A phenylalanine stands out at the site considered here, as the only loop residue on a surface otherwise built from helix and strand. The site belongs to an FeS cluster biogenesis domain-containing protein from Bacillota, and the binder was a 116-residue nanobody (VHH). All structures and effects described came from computational prediction and may not reflect real binding.

Target sequence (possibly one domain of the protein): MKINITNTAKENLDKILEASGKEYFKLVPGSRSCCDIIFTLVASDKSENDKMYENDKYKFLIEEDLDGIYDKIDVDYITEGFTKGFSIVAK

Starting nanobody: EVQLVESGGGLVQAGGSLGLSCSASGLTVSDYDMGWYRQAPGKQREFVARIYNDGDILYADTVKGRFTISRDNAKNTVYLQMNSLKPEDTAVYYCSSGLFNVIFYWGQGTLVTVSS

The two are predicted to dock like this:
């Protein structure tokens, strides 16, 4: 599984780490749209059942039951439209 | 230290109503996006409702027109009023707090059972 992070997303992930005091971002499935799965990020501690993936300094968690299902996860930060922050899409 | 404590869950008949509360400590609810998620047995946790820090509200399609999210800033509490309940609404309901579509904290959950 590969995690892609835009530059705008990286800038804002740094702010979340500072604000939350947490070390990890857990990927939680939120909804499904056509061919995509929409995720929510959870600033989190790591639990036993979490698989960790790292991109740059950013550490992402996914539950073991979901690991290996998705090939790519795109992390973006969007300030326009009805999206008010991070946009996390998996294929 | 942040804590979110849900209350108000219980057994209710289909067509009935139930009000949930989420008391927050360690944060001010008006500074955050507050929300409700639910998880039925054997299913993934799903979004129910969110009230953004600016007051905008979003509902899942499955609950629009039946559920109402609100907050009382003076009591530092978020509510979920659930009307016209269906057996499919049976789940553990979790309060959440976050910003920028990131969740920072969850509550422990409160069980809602809707009988037919």
């Amino acid at each position: 599984m590969k995690i892609n992070i835009t530059n705008t997303a990286k800038e804002n992930l740094d702010k979340i780490l500072e604000a939350s005091g947490k070390e990890y971002f857990k990927l939680v499935p939120g909804s499904r749209s056509c061919c995509d799965i929409i995720f929510t990020l959870v600033a989190s501690d790591k639990s036993e059942n979490d698989k960790m993936y790292e991109n740059d300094k950013y550490k992402f968690l996914i539950e073991e039951d979901l690991d290996g299902i998705y090939d790519k996860i795109d992390v973006d930060y969007i300030t326009e439209g009805f999206t008010k922050g991070f946009s996390i899409v998996a294929k | 230290e942040v804590q979110l404590v849900e209350s108000g869950g219980g057994l209710v008949q289909a067509g009935g109503s139930l009000g949930l509360s989420c008391s927050a400590s360690g944060l001010t609810v008006s500074d955050y996006d507050m929300g409700w998620y639910r998880q039925a047995p054997g299913k993934q946790r799903e979004f129910v409702a969110r009230i953004y820090n600016d007051g905008d509200i979003l509902y899942a399609d499955t609950v629009k027109g039946r559920f109402t999210i609100s907050r009382d800033n003076a009591k530092n509490t978020v509510y979920l009023q659930m009307n016209s309940l269906k057996p499919e609404d049976t789940a553990v309901y979790y309060c959440s707090s976050g910003l920028f579509n990131v969740i920072f904290y969850w509550g422990q959950g409160t069980l809602v059972t809707v009988s037919s």

Residues are numbered sequentially along each chain, not by an antibody scheme. Each mutant was made from the best design so far and compared with it, and its edits were kept only if it improved on that design. The starting nanobody could not be placed on the target with confidence.

## Mutant 1

For p.Leu99Val + p.Phe104Ile, predicted binding to the target was lower. Both edits shrank hydrophobic side chains in CDR3, the binder's third antigen-binding loop. Neither parent nor mutant had a reliable placement, so contacts could not explain the decline.

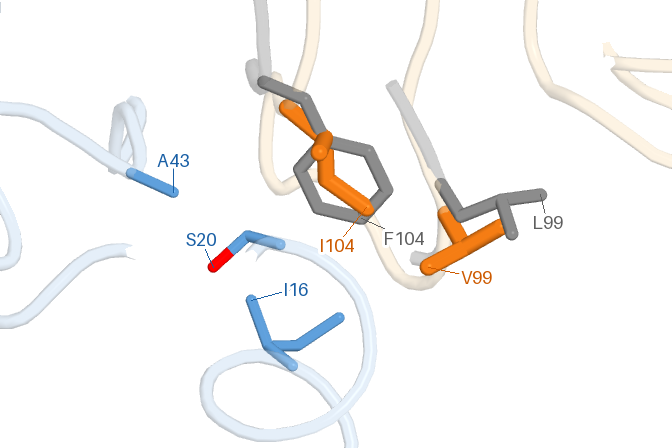
The p.Leu99Val + p.Phe104Ile edits with target Ile16, Ser20 and Ala43, showing old side chains in gray, new ones in orange and target residues in blue. The close-ups each come from a single predicted structure, whose polar contacts are dashed; the text goes by what most predictions agree on, which may be fewer bonds.

## Mutant 2

After p.Leu58Ile, the binder was expected to hold the target about as tightly as before. This CDR2 edit moved a branch point without changing size or polarity, and the new isoleucine made no consistent contact with the target.

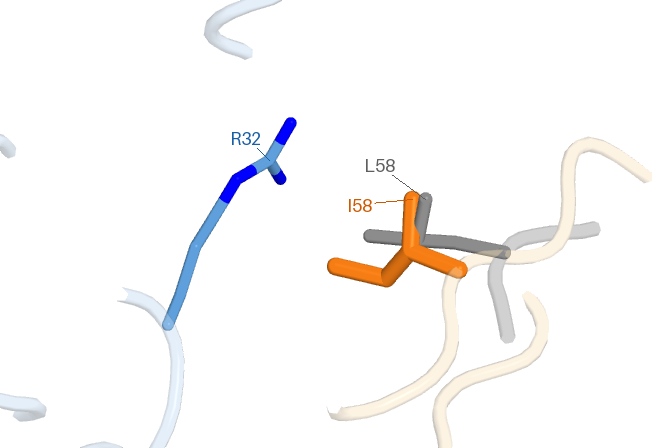
The p.Leu58Ile edit with target Arg32.

## Mutant 3

The p.Phe100Tyr + p.Asn101Tyr variant was predicted to bind less favorably than the starting design. It added a hydroxyl to one CDR3 ring and introduced another ring beside it. The binding mode remained unresolved, leaving the cause unknown.

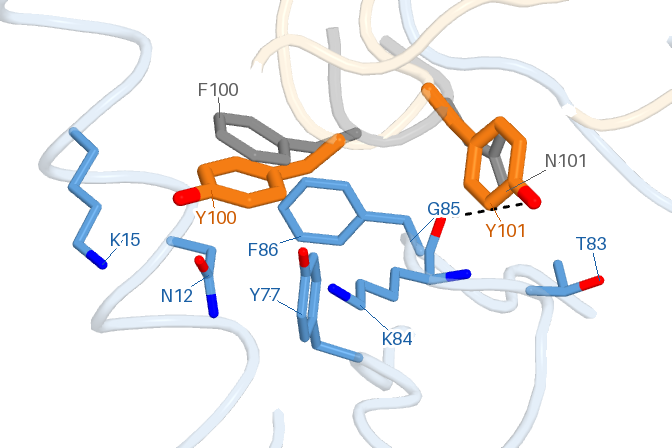
The p.Phe100Tyr + p.Asn101Tyr edits with target Tyr77, Lys84, Gly85 and Phe86.

## Mutant 4

The expected result of p.Asp56Glu + p.Ile103Phe was worse binding. An acidic side chain in CDR2 was lengthened and an aliphatic one in CDR3 became aromatic, but there was still no trustworthy complex in which to interpret either.

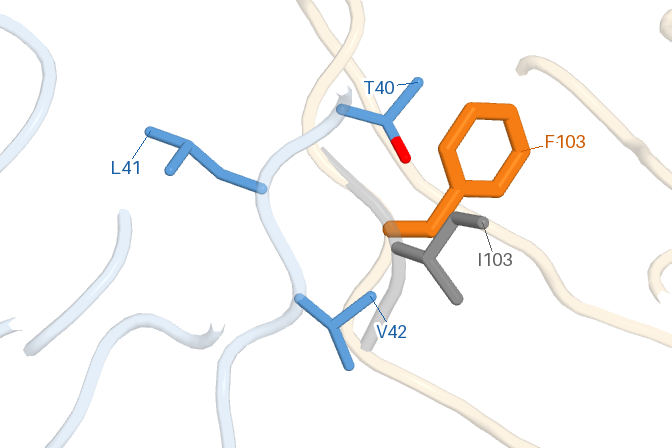
The p.Ile103Phe edit with target Thr40, Leu41 and Val42.

## Mutant 5

For p.Asn101Leu + p.Phe104Tyr, computed binding was lower. CDR3 gave up a hydrogen-bonding amide at position 101 and gained a hydroxyl at 104. The binder's position was again too uncertain to assign contacts.

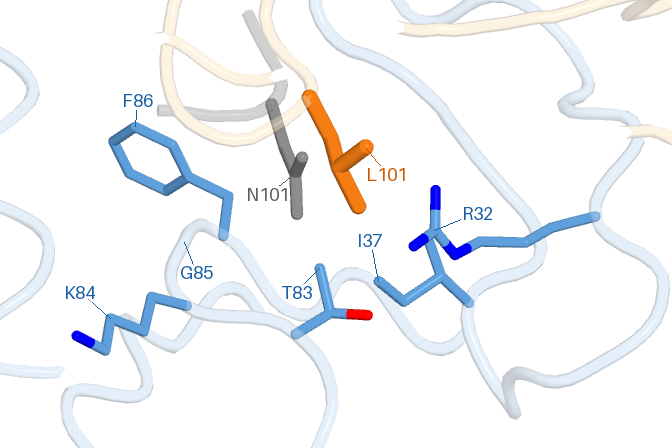
The p.Asn101Leu edit with target Lys84, Gly85 and Phe86.

## Mutant 6

After p.Tyr52Trp + p.Ile103Trp, the modelled hold on the target was looser. Tryptophans in CDR2 and CDR3 offered more hydrophobic surface, yet did not produce a well-defined complex, and the decline had no visible structural explanation.

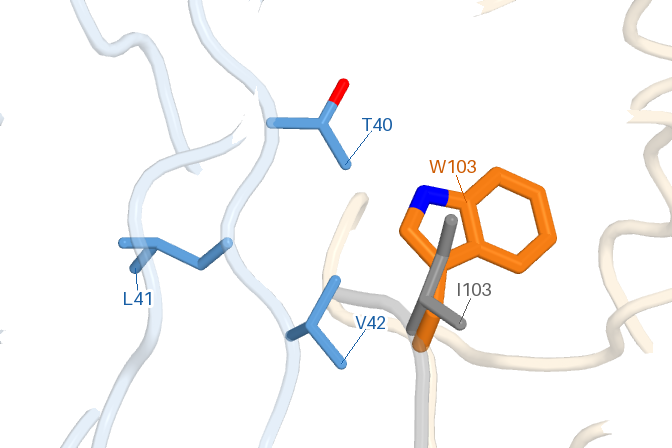
The p.Ile103Trp edit with target Thr40, Leu41 and Val42.

## Mutant 7

In the modelled complex, the p.Phe100Gly + p.Phe104Ile variant was predicted to bind far more favorably than the starting design, and it became the best design so far. With both CDR3 rings removed, a definite interface emerged. The backbone of binder Gly100 formed a hydrogen bond with target Tyr77, while binder Ile104 lay against the target's helical residues Ile16, Ala19 and Ser20.

Glycine lacks a side chain and adopts backbone angles that other residues resist, so it may have let the loop approach closely. Isoleucine plausibly suited the small and aliphatic side chains of the helix. This comparison alone could not divide the credit.

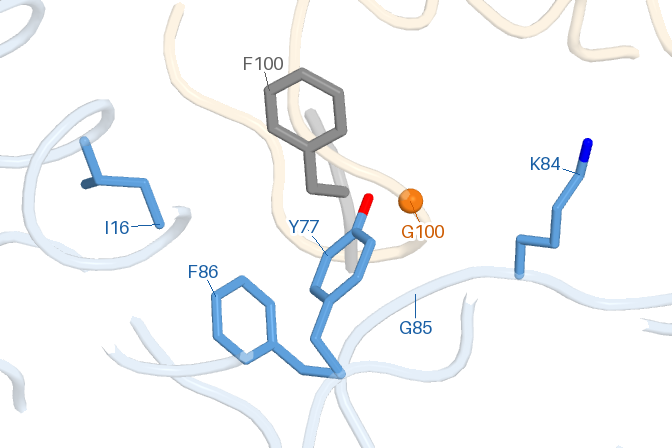
The p.Phe100Gly edit with target Ile16, Tyr77, Lys84, Gly85 and Phe86.

## Mutant 8

For p.Leu58Ile in this background, the forecast was no change in binding. Binder Leu58 had only grazed target Phe82 and Thr83, whereas the isoleucine rested against Phe82. That firmer contact brought no evident benefit, and leucine stayed.

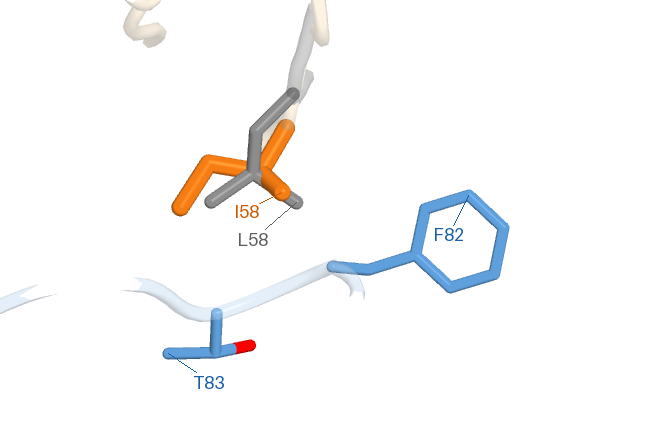
The p.Leu58Ile edit with target Phe82 and Thr83.

## Mutant 9

For p.Tyr52Ser + p.Leu99Phe, predicted binding was far lower. Binder Tyr52 had lain against target Lys84 and hydrogen-bonded to its backbone, but serine scarcely reached it. In CDR3, Phe99 kept the leucine's contacts with target Lys15 and Ile16, but exchanged Asn12 and Tyr77 for Ala19.

Binder Asp56 also lost its packing against Lys84, as did binder Tyr105 against Ala19. A new hydrogen bond from binder Arg50 to the Lys84 backbone, and new packing of binder Asn101 against target Gly85 and Phe86, did not compensate. Uncovering the lysine, crowding the helix, or both could have been responsible.

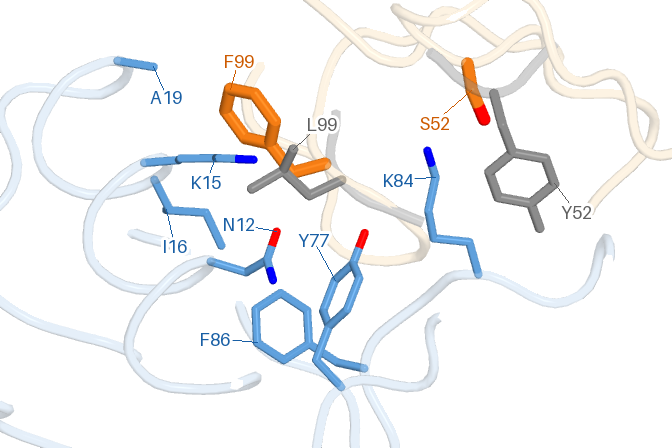
The p.Tyr52Ser + p.Leu99Phe edits with target Asn12, Lys15, Ile16, Ala19, Tyr77 and Lys84.

## Mutant 10

After p.Asn101Ile + p.Tyr105Phe, the binder was expected to hold on much more loosely. In the parent, Asn101 had hydrogen-bonded to the backbone of target Phe86, and Tyr105 to that of target Ala19, against which it also packed. The mutant could no longer be placed reliably. Both replacement side chains lacked polar groups, suggesting that one or both hydrogen bonds had helped to position CDR3.

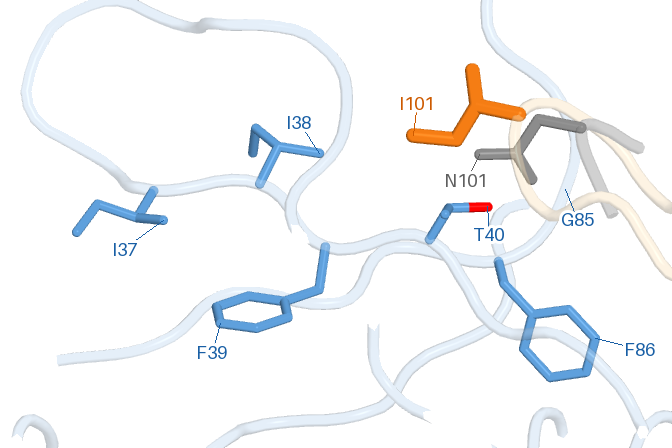
The p.Asn101Ile edit with target Thr40, Gly85 and Phe86.

## Mutant 11

The p.Asp31Ser + p.Leu58Ala variant was predicted to bind less favorably than the best design so far. Binder position 31, in CDR1, had no lasting target contact with either side chain. Alanine at 58 gave up the leucine's light touch on target Phe82 and Thr83. Further away, binder Leu99 lost contact with target Asn12, and binder Tyr105 stopped packing against Ala19, so the binder may have shifted slightly.

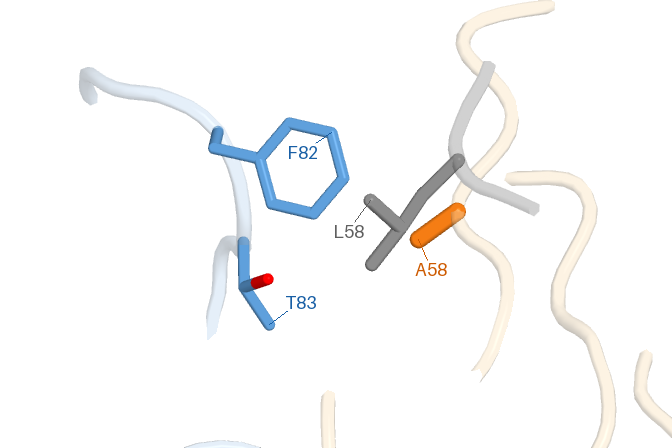
The p.Leu58Ala edit with target Phe82 and Thr83.

## Mutant 12

The expected result of p.Leu99Val was much better binding, and this mutant became the best design so far. Binder Val99 retained contact with target Asn12, Lys15 and Ile16 but no longer reached Tyr77. Binder Asn101 gained packing against target Gly85, while binder Tyr105 lost its packing against Ala19. The shorter side chain may have allowed CDR3 to settle closer to the strand.

This sequence differed from mutant 1 only in having glycine rather than phenylalanine at position 100. The combination of Val99 and Ile104 therefore paid off only once that ring was gone.

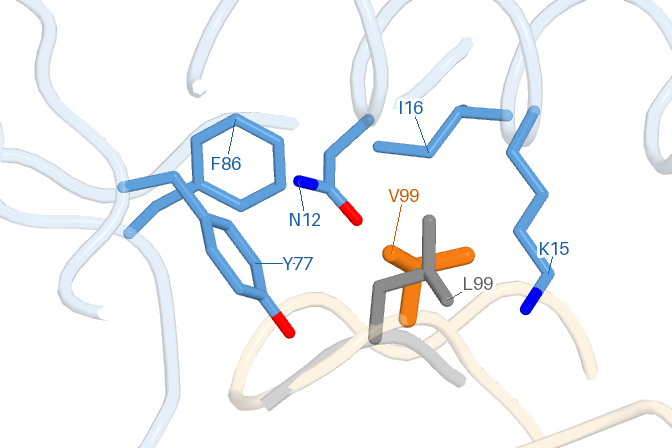
The p.Leu99Val edit with target Asn12, Lys15, Ile16 and Tyr77.

## Mutant 13

For p.Ile57Met + p.Gly100Asp, computed binding was far lower. Methionine lost the faint contact that binder Ile57, in CDR2, had made with target Phe82. Where Gly100 had offered a backbone hydrogen bond to target Tyr77, Asp100 hydrogen-bonded to that tyrosine, leaned on it and on Gly85, and formed a main-chain hydrogen bond with target Phe86.

These richer local contacts belonged to a different binding pose. Accommodating a side chain at position 100 may have cost the binder a better overall fit, although the methionine could not be excluded as a cause.

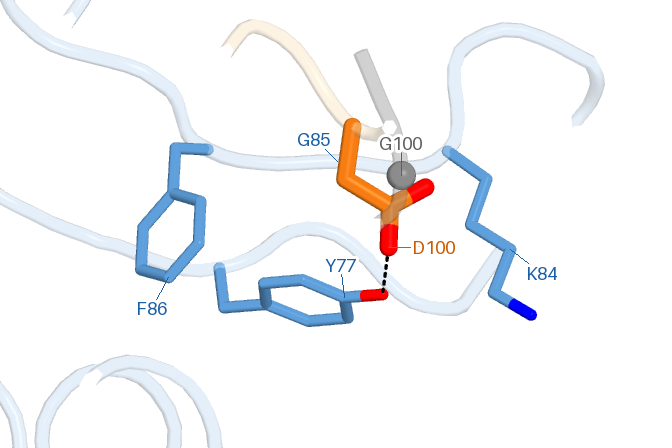
The p.Gly100Asp edit with target Tyr77, Lys84, Gly85 and Phe86.

## Mutant 14

After p.Asp56Thr + p.Tyr105Gly, the modelled hold was looser than that of the best design so far. Binder Asp56 had packed against target Lys84 and formed a salt bridge with it, whereas neutral threonine offered only a hydrogen bond. Gly105 lost the tyrosine's hydrogen bond to the backbone of target Ala19, and neighboring binder Ile104 parted from target Ser20. Either the missing charge pair or the reduced helix contact could have accounted for the decline.

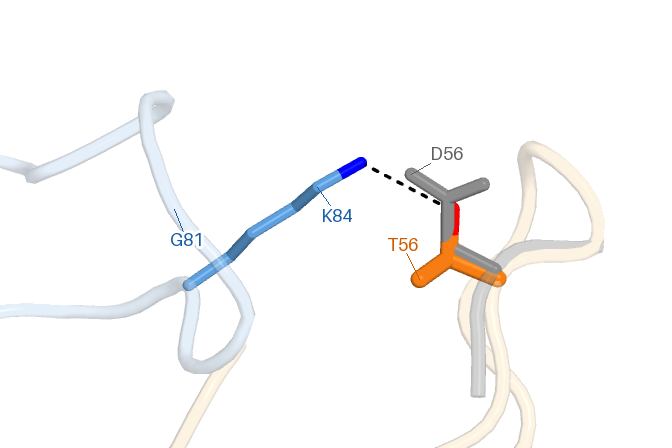
The p.Asp56Thr edit with target Gly81 and Lys84.

## Mutant 15

The p.Asn101Ser + p.Val102Ile variant was predicted to bind far less favorably and had no dependable placement. Binder Asn101 had lain along target Gly85 and Phe86, hydrogen-bonding to the latter's backbone, and binder Val102 had nestled among target Ile16, Leu41 and Phe86. Serine may have been too short to keep the bond, or isoleucine too large for that hydrophobic patch between helix and strands.

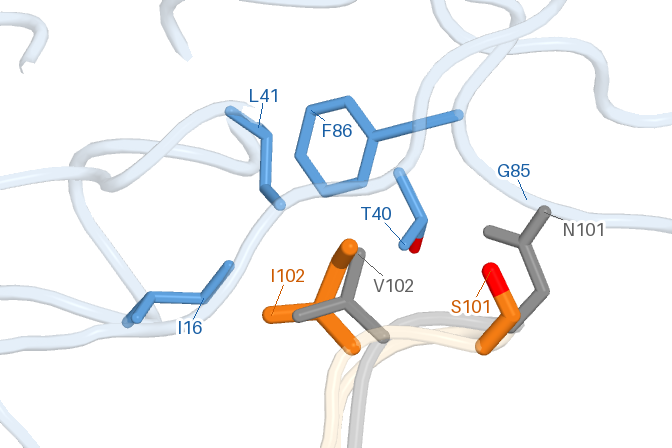
The p.Asn101Ser + p.Val102Ile edits with target Ile16, Leu41, Gly85 and Phe86.

## Mutant 16

The forecast for p.Tyr32Met + p.Leu58Ile was better binding, and both edits entered the best design so far. In CDR1, Met32 packed against target Ala19 as the tyrosine had. Binder Ile58 kept the leucine's contact with target Thr83 and added Phe82, while the hydrogen bond between binder Gly100 and target Tyr77 disappeared.

The isoleucine alone had been neutral in earlier backgrounds, which hinted at a contribution from the flexible methionine, but neither edit was isolated here.

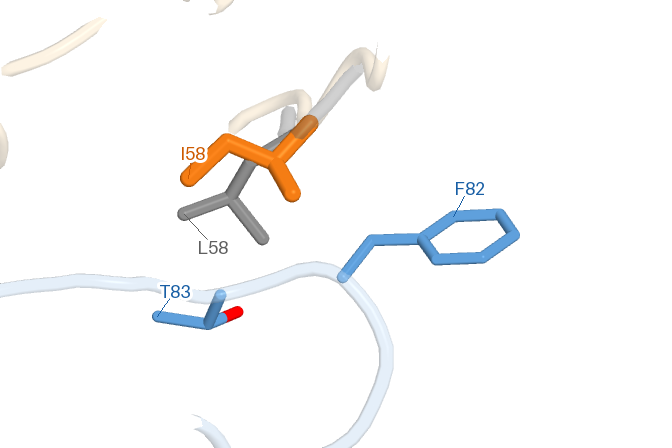
The p.Leu58Ile edit with target Phe82 and Thr83.

## Mutant 17

For p.Asp54Ser + p.Gly100Tyr, predicted binding was far lower, and the complex became ill-defined. The CDR2 serine removed the charge behind a salt bridge with target Lys84. The tyrosine put a large ring where binder Gly100 had just brushed target Tyr77, Lys84 and Gly85. Crowding there would fit the earlier results at position 100, although the lost salt bridge may also have mattered.

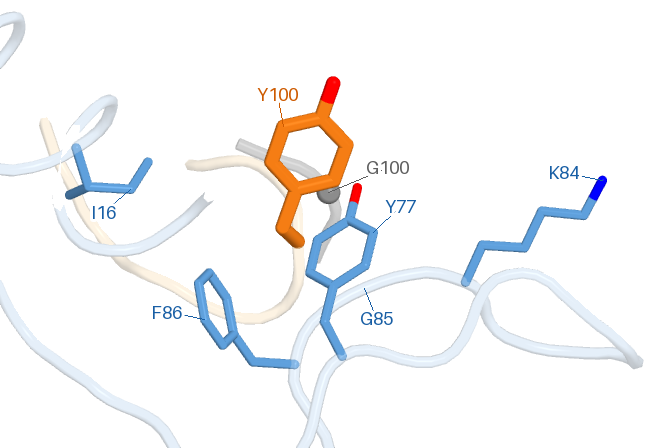
The p.Gly100Tyr edit with target Tyr77, Lys84, Gly85 and Phe86.

## Mutant 18

After p.Ile104Ser + p.Tyr105His, the binder was expected to hold on much more loosely. Binder Ile104 had sat against target Ile16 and Ser20, but serine only skimmed the helix. His105 made glancing contact with target Ala19 and Ser20, without the tyrosine's hydrogen bond to the Ala19 backbone.

Binder Val99 gained contact with target Tyr77 and Phe86, and binder Asp56 lost contact with target Phe82. The smaller, more polar side chains probably left the helix poorly covered.

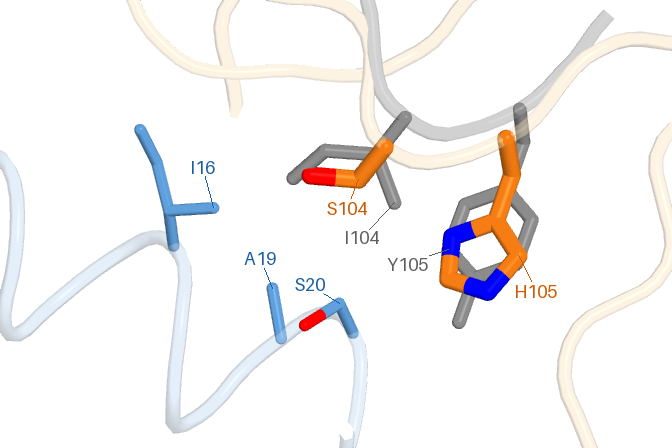
The p.Ile104Ser + p.Tyr105His edits with target Ile16, Ala19 and Ser20.

## What the predictions favored

The best design overall was mutant 16, which carried p.Tyr32Met + p.Leu58Ile + p.Leu99Val + p.Phe100Gly + p.Phe104Ile. It had a confidently modelled interface and was predicted to bind far better than the starting nanobody.

Final sequence: EVQLVESGGGLVQAGGSLGLSCSASGLTVSDMDMGWYRQAPGKQREFVARIYNDGDIIYADTVKGRFTISRDNAKNTVYLQMNSLKPEDTAVYYCSSGVGNVIIYWGQGTLVTVSS

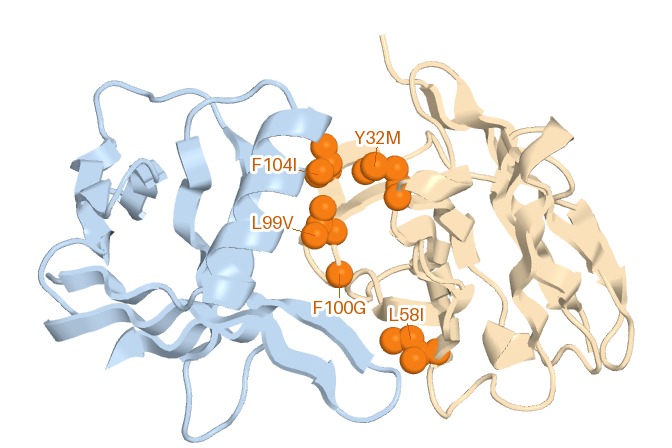
The final complex, with the target in pale blue, the binder in pale orange and side chains that differ from the start as orange spheres.

The predictions favored a compact CDR3 spanning the target's helix and strands. Binder Val99, Val102 and Ile104 supplied modest, branched hydrophobic side chains around target Ile16, with Val102 also reaching Leu41 and Phe86. Glycine suited position 100, apparently by leaving room. Binder Asn101 and Tyr105 provided hydrogen bonds to the target backbone at Phe86 and Ala19, and Met32 from CDR1 rested on Ala19.

In CDR2, the favored arrangement surrounded target Lys84 with the acidic Asp54 and Asp56 and the ring of Tyr52, while aliphatic Ile58 covered target Phe82 and Thr83.

The changes to avoid, on these predictions, were added bulk at binder positions 99, 100 and 102, a small polar residue at 104, replacement of Asn101 or Tyr105, and removal of the ring or charges around target Lys84. Most of these cautions rested on paired edits, so the clearest single-position preferences were valine over leucine at 99 and glycine over phenylalanine at 100.